Mutating an antibody Fv against a Gilliamella apicola protein

The target is a DUF2726 domain-containing protein from Gilliamella apicola, possibly a single domain of it.

Target (residues written without a prefix): MTKPEQILFDRLKKAYPQENYTIGYKVALNRLVKPKHPNNKKRFELSKKIGSKSIDFVITDLSSKLLFLIELDDNSHNNQNAQKRALQKNKILENAGLKLYRFNVKSMPTVDELKVLLQNKEKSISA

Starting Fv (heavy chain H: and light chain L:, each numbered sequentially): VH: EVQLVESGGGLVQPGGSLRLSCAASGYTYGSEVANWVRQAPGKGLEWVGRILENVQIAQYSGKFKGRFTISADTSKNTAYLQMNSLRAEDTAVYYCARLDTYSDDWKLVWGQGTLVTVSS VL: DIQMTQSPSSLSASVGDRVTITCRSSQSLLIYEDEYLLEWYQQKPGKAPKLLIYKASSLESGVPSRFSGSGSGTDFTLTISSLQPEDFATYYCFQLYETPYTFGQGTKVEIK

Predicted complex (target, then binder):
């Protein structure tokens, strides 16, 4: 776990306490989505796109219901290939109906900002 | 390269309202964040607030007592600062500062600022 | 909230002098092993702040090499190795580790 991931993980534990939630770190994408298609060739092609990708953080409730996903980006290592891989991952998750939040290390969300992610309305927090 | 242009500053009476805009050219990827910073005449720099545009969550310095609202329109690459119930002490140059997600640099990009004068 | 204590508040120096400005944060700004979310800005009257140093020690493109940043943890330093007439300005440190983002109080550098 990198230092910025450790900071975000600690904030997530405060926002989503373990008595009510489970926080997964580097969860394999193939555990979250499965290819669905009647054609074997198309299912294999979808499985290859999923590959060995992982999601930085996965938040579930105590009944293992997936609530949302978080990816933490570092702009110092960002390039066109990294951007293309991020977009592909976003598309896979979107097509599976999973809620993905993507944050930058330079503007990491606070505990209070993380608490409101389950809300689907305009959000305003006093710092 | 990202460039920022603030606009919407001007002279306004106490109790009035003004909306500032921060338009960005040169697209940013993913976790786009817009900050507003101000500087009163002869004073230091003061952070006003930020918006995490991808989740539309805004955070503010507590000094503004809910008078200021930050929003963003990602389709226009523009962030806004709505200022209500303006006071003389809100007179300042207002700067926009945003993350440049296209570079491998870890830095904020700043606009030139727009002057807000609150006076009778 | 992270407090940023900048020192000195002002200084006078001659052209060619080595100038050192310090900034202390109330908590660590470490984001990676050697990377800190601290920036140094130069501001001249009537102008927008100009970024000099980011990540505590990385020199911004186009900034003269006489400027350098150093430090770790909570203690950071901006150094001007040989002060020039154009360096007459106010300097700010700025943390973007955690909201509310905070600036130091500023250091006004005056040339004798």
């Amino acid at each position: 776990m990198t230092k910025p991931e450790q900071i975000l993980f600690d904030r997530l534990k405060k926002a989503y306490p373990q008595e009510n939630y489970t926080i997964g770190y580097k969860v394999a994408l193939n555990r979250l989505v499965k290819p669905k298609h009647p054609n074997n060739k198309k299912r294999f092609e979808l499985s290859k796109k999923i590959g060995s990708k992982s999601i930085d953080f996965v938040i579930t409730d105590l009944s293992s219901k997936l609530l949302f996903l978080i990816e933490l980006d570092d702009n110092s290592h960002n390039n066109q290939n990294a951007q293309k891989r991020a977009l592909q991952k976003n598309k896979i998750l979107e097509n599976a109906g999973l809620k993905l939040y993507r944050f930058n290390v330079k503007s990491m969300p606070t505990v209070d900002e993380l608490k409101v992610l389950l809300q689907n309305k305009e959000k305003s927090i006093s710092a | 390269e990202v460039q920022l242009v603030e606009s919407g500053g001007g002279l306004v009476q106490p109790g009035g309202s003004l909306r500032l805009s921060c338009a960005a050219s040169g697209y940013t990827y993913g976790s786009e964040v817009a900050n507003w910073v101000r500087q009163a005449p002869g004073k230091g720099l003061e952070w006003v607030g930020r918006i995490l545009e991808n989740v539309q969550i805004a955070q503010y310095s507590g000094k503004f007592k809910g008078r200021f609202t930050i929003s963003a329109d990602t389709s226009k690459n523009t962030a806004y600062l709505q200022m209500n119930s303006l006071r003389a002490e809100d007179t300042a140059v207002y700067y926009c500062a945003r993350l440049d997600t296209y570079s491998d640099d870890w830095k904020l990009v700043w606009g030139q600022g727009t002057l807000v004068t609150v006076s009778s | 909230d992270i407090q940023m204590t900048q020192s000195p508040s002002s200084l006078s120096a001659s052209v060619g002098d080595r100038v050192t400005i310090t900034c202390r944060s109330s908590q660590s700004l470490l984001i990676y092993e050697d990377e800190y979310l601290l920036e140094w800005y130069q501001q001249k009257p009537g102008k927008a702040p100009k970024l000099l140093i980011y990540k505590a020690s990385s020199l911004e493109s186009g900034v003269p090499s006489r400027f350098s940043g150093s430090g770790s943890g909570t203690d950071f330093t901006l150094t001007i190795s040989s002060l020039q007439p154009e360096d007459f300005a106010t300097y700010y440190c700025f943390q973007l580790y955690e909201t509310p983002y905070t600036f130091g109080q500023g250091t006004k550098v005056e040339i004798k």

All structures and binding outcomes described here are computational predictions, not measurements.

Round 1. The predicted affinity of the H:Y29T variant, set against the starting design, comes out behind. In CDR-H1, H:Y29 packs on target Q83 and L87, while the threonine variant has no reliable pose. Threonine is shorter and branches near the backbone, but whether reach or loop shape matters here is unclear. The starting sequence remains the working design.

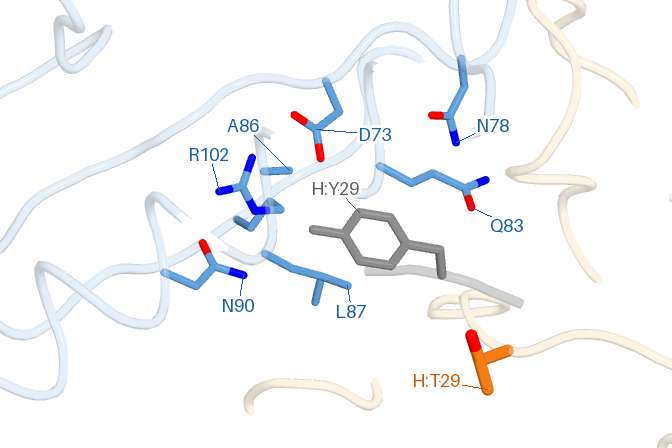
H:Y29T overlaid on the earlier pose near Q83 and L87, with the old side chain gray, the new one orange and target residues blue. Only one of the repeated predictions is pictured each time, with dashes for its possible hydrogen bonds; the description keeps to bonds found in a majority of the models.

Round 2. Together, H:Y29P and H:Q56D yield a binder expected to grip the target less firmly than the working design. Proline removes the ring that lies against Q83 and L87, and aspartate adds negative charge at a CDR-H2 position with no consistent target contact. The variant cannot be placed with confidence, and this round alone cannot separate the mutations. Neither is kept.

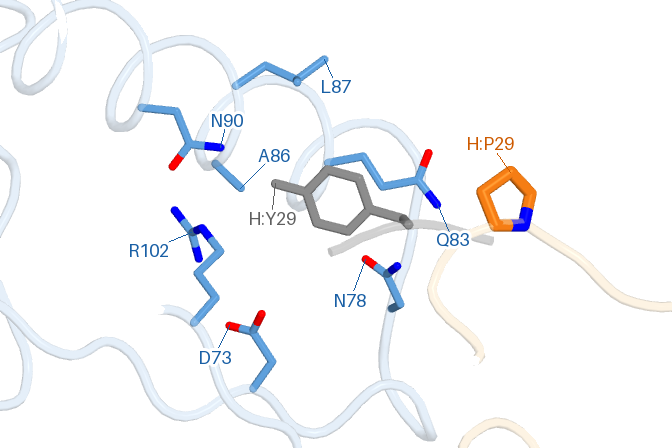
H:Y29P with target residues including Q83, L87 and R102.

Round 3. Versus the working design, H:Y29P alone is predicted to bind about equally well. Proline makes no lasting target contact. Backbone hydrogen bonds to K106 appear from H:D100 and H:S103, while the H:R50–S107, H:T101–N78 and H:W106–K106 bonds disappear. The tyrosine's packing therefore seems dispensable, and the loss in round 2 probably comes from H:Q56D, alone or with the proline. The working design is unchanged.

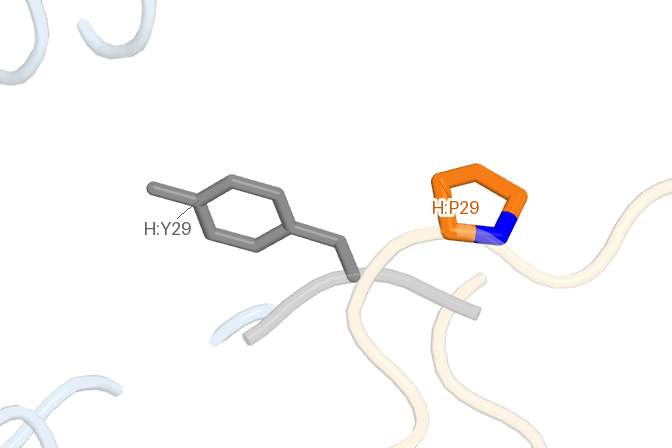
H:Y29P with the old binder overlaid on the new pose and no target residue near enough to draw.

Round 4. Under H:V33G and L:Y32F, computed affinity goes down sharply. H:V33 in CDR-H1 packs on S107, and L:Y32 in CDR-L1 packs on P4 and D74 and hydrogen-bonds to D74. Glycine removes a side chain and loosens the backbone, while phenylalanine lacks the hydrogen-bonding hydroxyl. No dependable pose emerges. Either change could be responsible, and both are dropped.

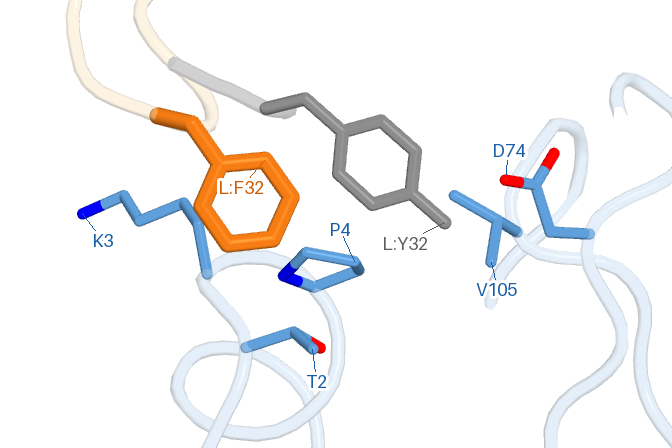
L:Y32F overlaid on the earlier pose beside target K3, P4 and D74.

Round 5. The modelled affinity of the H:S31V variant comes out far behind that of the working design. H:S31 has no steady hold on the target and the variant's pose is uncertain, so contacts do not explain the result. A branched, nonpolar side chain may distort CDR-H1 or crowd the nearby target strand. Serine stays.

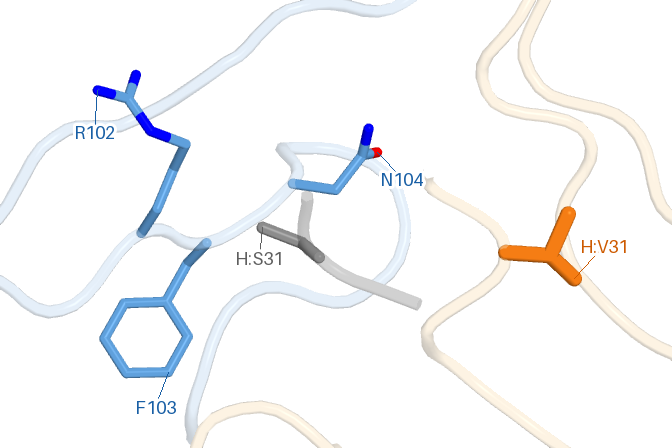
H:S31V overlaid on the earlier pose near target R102, F103 and N104.

Round 6. Combining H:I57R and L:L30A yields a binder predicted to grip about as firmly as the working design. In CDR-H2, arginine packs on E113 and V116 as isoleucine does, with no salt bridge despite the neighbouring glutamate. In CDR-L1, a glancing contact with K3 becomes a backbone hydrogen bond. H:Y29 gains hydrogen bonds to N90 and R102 and packs on the latter, but H:R50 loses its bonds to the S107 and M108 backbone, and H:V55 leaves Y101. These gains and losses may cancel, and the pair is not adopted.

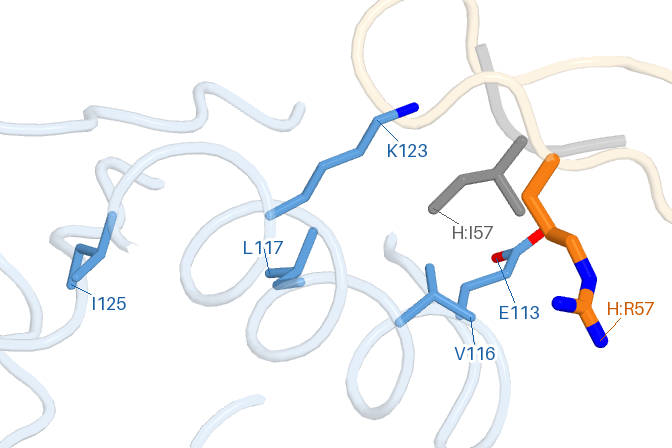
H:I57R beside target E113, V116 and L117.

Round 7. Versus the working design, L:I31Y is expected to bind much worse. This CDR-L1 isoleucine packs on P4 and V105, nonpolar residues from a target helix and loop. With tyrosine there is no trustworthy pose, possibly because a long, flat ring fits poorly where a compact aliphatic group sits. The mutation is discarded.

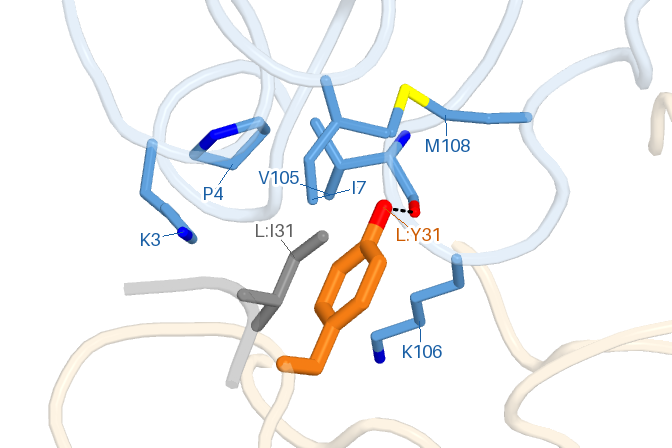
L:I31Y among target residues including P4, I7, V105 and M108.

Round 8. Under L:I31P, predicted affinity goes down. Again no convincing pose replaces the one in which isoleucine meets P4 and V105. Proline is nonpolar but shorter, and it constrains the backbone. Since both a larger and a smaller residue fare worse, the site appears to select for shape as well as hydrophobicity. Isoleucine is retained.

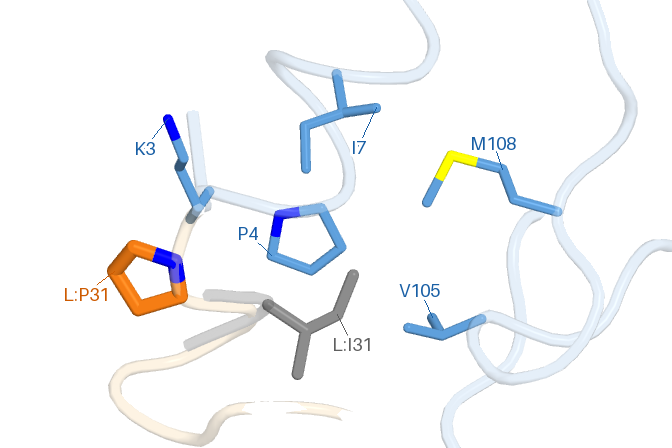
L:I31P overlaid on the earlier pose near target P4, I7 and V105.

Round 9. The computed affinity of the H:Q59N variant, set against the working design, comes out ahead. The CDR-H2 glutamine hydrogen-bonds to T110 and packs on E113. Asparagine keeps both contacts and adds a hydrogen bond to E113, although H:T101 loses its backbone bond to N78. Being one methylene shorter probably places the amide better for the glutamate, with less flexibility to give up on binding. This variant becomes the working design.

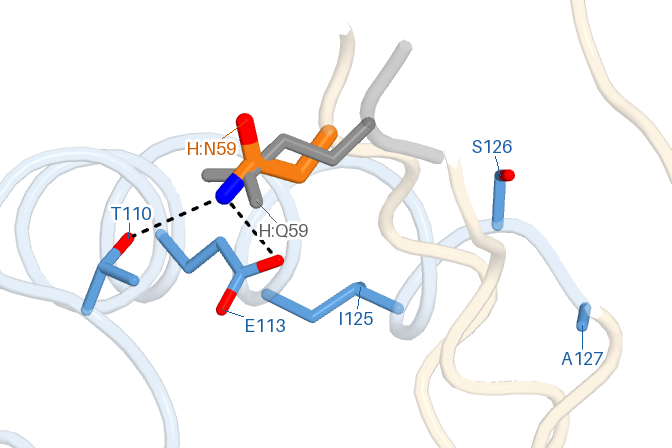
H:Q59N next to target T110 and E113.

Round 10. H:R50K yields a binder modelled to grip far less firmly than the working design. H:R50, in CDR-H2, forms a salt bridge with E113 and a hydrogen bond to the M108 backbone, whereas the lysine variant has no reliable pose. Positive charge alone seems insufficient: arginine's longer reach and broad guanidinium group may be needed to engage E113 alongside the adjoining loop. Arginine stays.

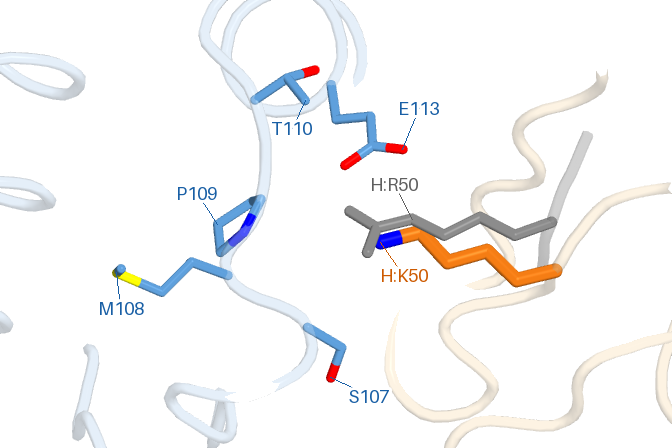
H:R50K with target S107, M108, P109, T110 and E113.

Round 11. Versus the working design, H:I57M is predicted to bind worse. Methionine packs on E113 and V116 just as isoleucine does, but H:R50 loses its hydrogen bond to the M108 backbone. That bond also vanishes with arginine at H:57 in round 6, where a second mutation and new contacts may compensate. Branched isoleucine perhaps steadies this region better than a flexible chain, and it is kept.

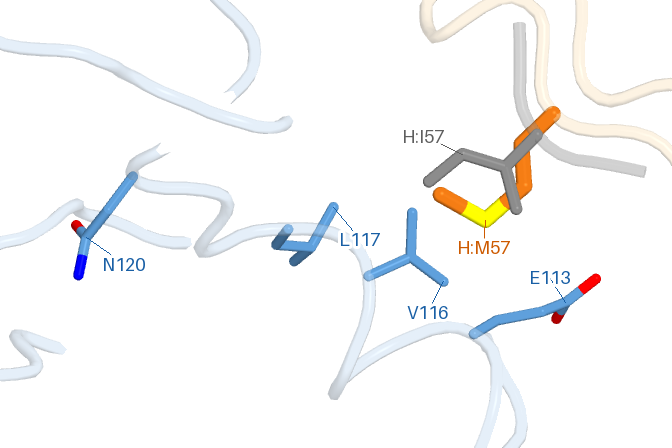
H:I57M beside target E113, V116, L117 and N120.

Round 12. Under H:S103T and L:Y32S, computed affinity goes up. In CDR-H3, threonine preserves serine's backbone hydrogen bond to K106 and adds another through its side chain, whose methyl group may help orient the hydroxyl. L:Y32, which in the working design packs only on P4, gives way to a serine that just brushes K3. Neither mutation can be credited alone, but the tyrosine ring is evidently not required in this setting. Both enter the working design.

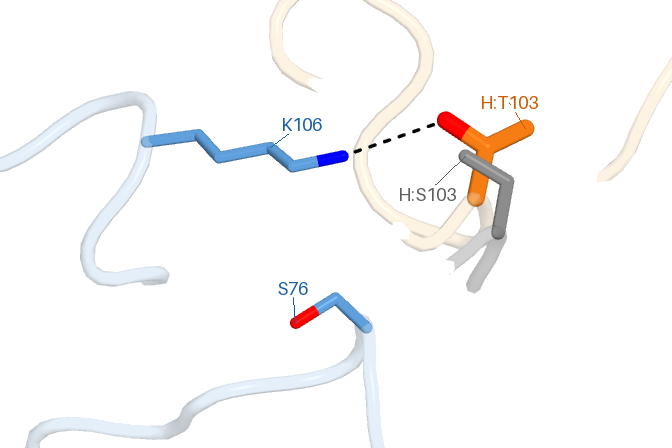
H:S103T near target S76 and K106.

Round 13. The predicted affinity of the H:W106P variant comes out ahead of the working design's. The CDR-H3 tryptophan packs on V105 and K106; proline instead makes a backbone hydrogen bond to K106, necessarily as an acceptor. L:I31 now packs on V105 and L:L37 on K106, while H:D100 and H:T103 lose their hydrogen bonds to K106. Proline may stiffen CDR-H3 and leave room for the light chain to approach the target loop. The mutation is carried forward.

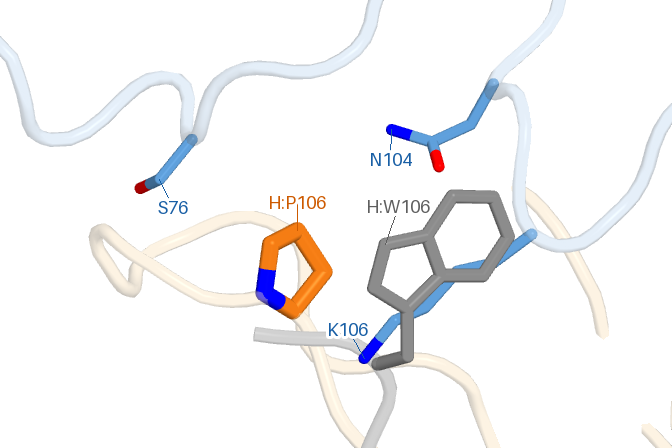
H:W106P with the old binder overlaid on the new pose, near target S76, N104 and K106.

Round 14. H:Y102F yields a binder expected to grip about as firmly as the working design. Both tyrosine and phenylalanine at this CDR-H3 position only graze N78, so the hydroxyl appears to contribute little. The working design keeps its tyrosine.

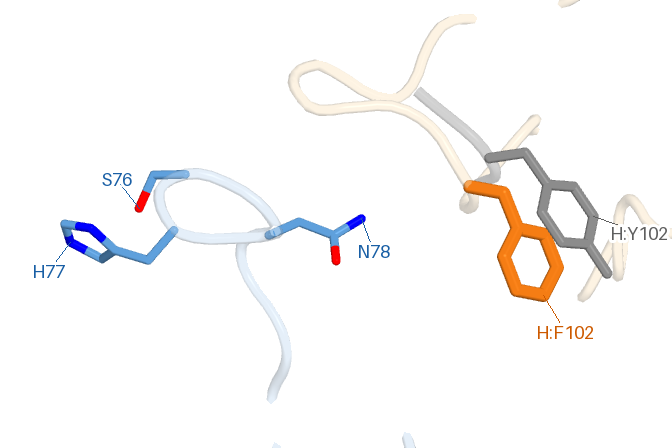
H:Y102F near target S76, H77 and N78.

Round 15. Versus the working design, H:Y102W is predicted to bind about equally well. The larger ring exchanges a faint contact with N78 for faint contacts with target H77 and Q83. The position seems too peripheral for the choice of aromatic residue to matter, and tyrosine remains.

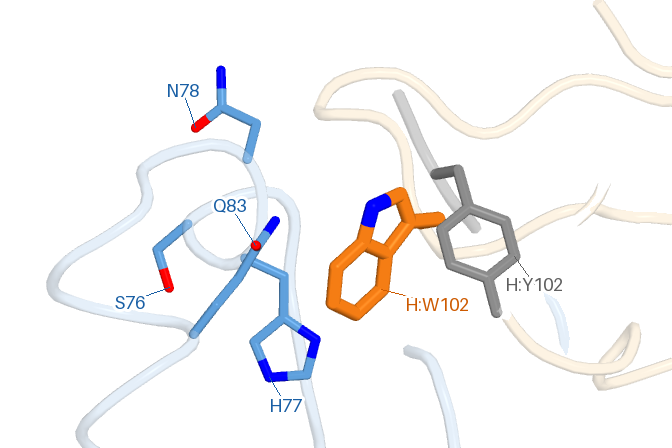
H:Y102W near target S76, H77, N78 and Q83.

The best design overall is that of round 13, carrying H:Q59N, H:S103T, H:W106P and L:Y32S. Its interface is modelled with confidence, and its predicted binding is far better than that of the start.

Final sequence: VH: EVQLVESGGGLVQPGGSLRLSCAASGYTYGSEVANWVRQAPGKGLEWVGRILENVQIANYSGKFKGRFTISADTSKNTAYLQMNSLRAEDTAVYYCARLDTYTDDPKLVWGQGTLVTVSS VL: DIQMTQSPSSLSASVGDRVTITCRSSQSLLISEDEYLLEWYQQKPGKAPKLLIYKASSLESGVPSRFSGSGSGTDFTLTISSLQPEDFATYYCFQLYETPYTFGQGTKVEIK

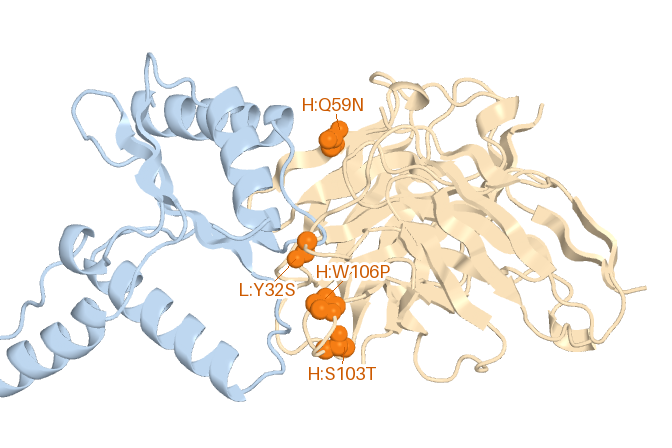
The whole final complex, with the target pale blue, the binder pale orange and side chains that differ from the start as orange spheres.

The predictions favor a binder centred on the target's V105–T110 loop and the helix bearing E113. They favor arginine at H:50, pairing with E113 and the M108 backbone, and a short amide at H:59, hydrogen-bonding to E113. Aliphatic side chains at H:L52, H:V55 and H:I57 cover P109, Y101, F103, V116 and L117, while H:N54 bonds to the R102 backbone and H:V33 rests on S107. K106 is met by an acidic residue at H:D105, the backbone of H:P106 and packing from L:L37. The light chain supplies a compact branched residue, L:I31, for V105, an aromatic L:Y97 for I7 and an acidic L:E98 for R11. Apart from H:50, H:57, H:59, H:106 and L:31, these preferences rest on modelled contacts rather than isolated mutations.

The predictions disfavor lysine at H:50, methionine at H:57, tyrosine or proline at L:31, valine at H:31 and threonine at H:29, as well as the pairs H:Y29P with H:Q56D and H:V33G with L:Y32F. Large rings offer no evident advantage in themselves: those at H:29, H:106 and L:32 can be replaced in the settings tested, and enlarging the one at H:102 brings no predicted gain.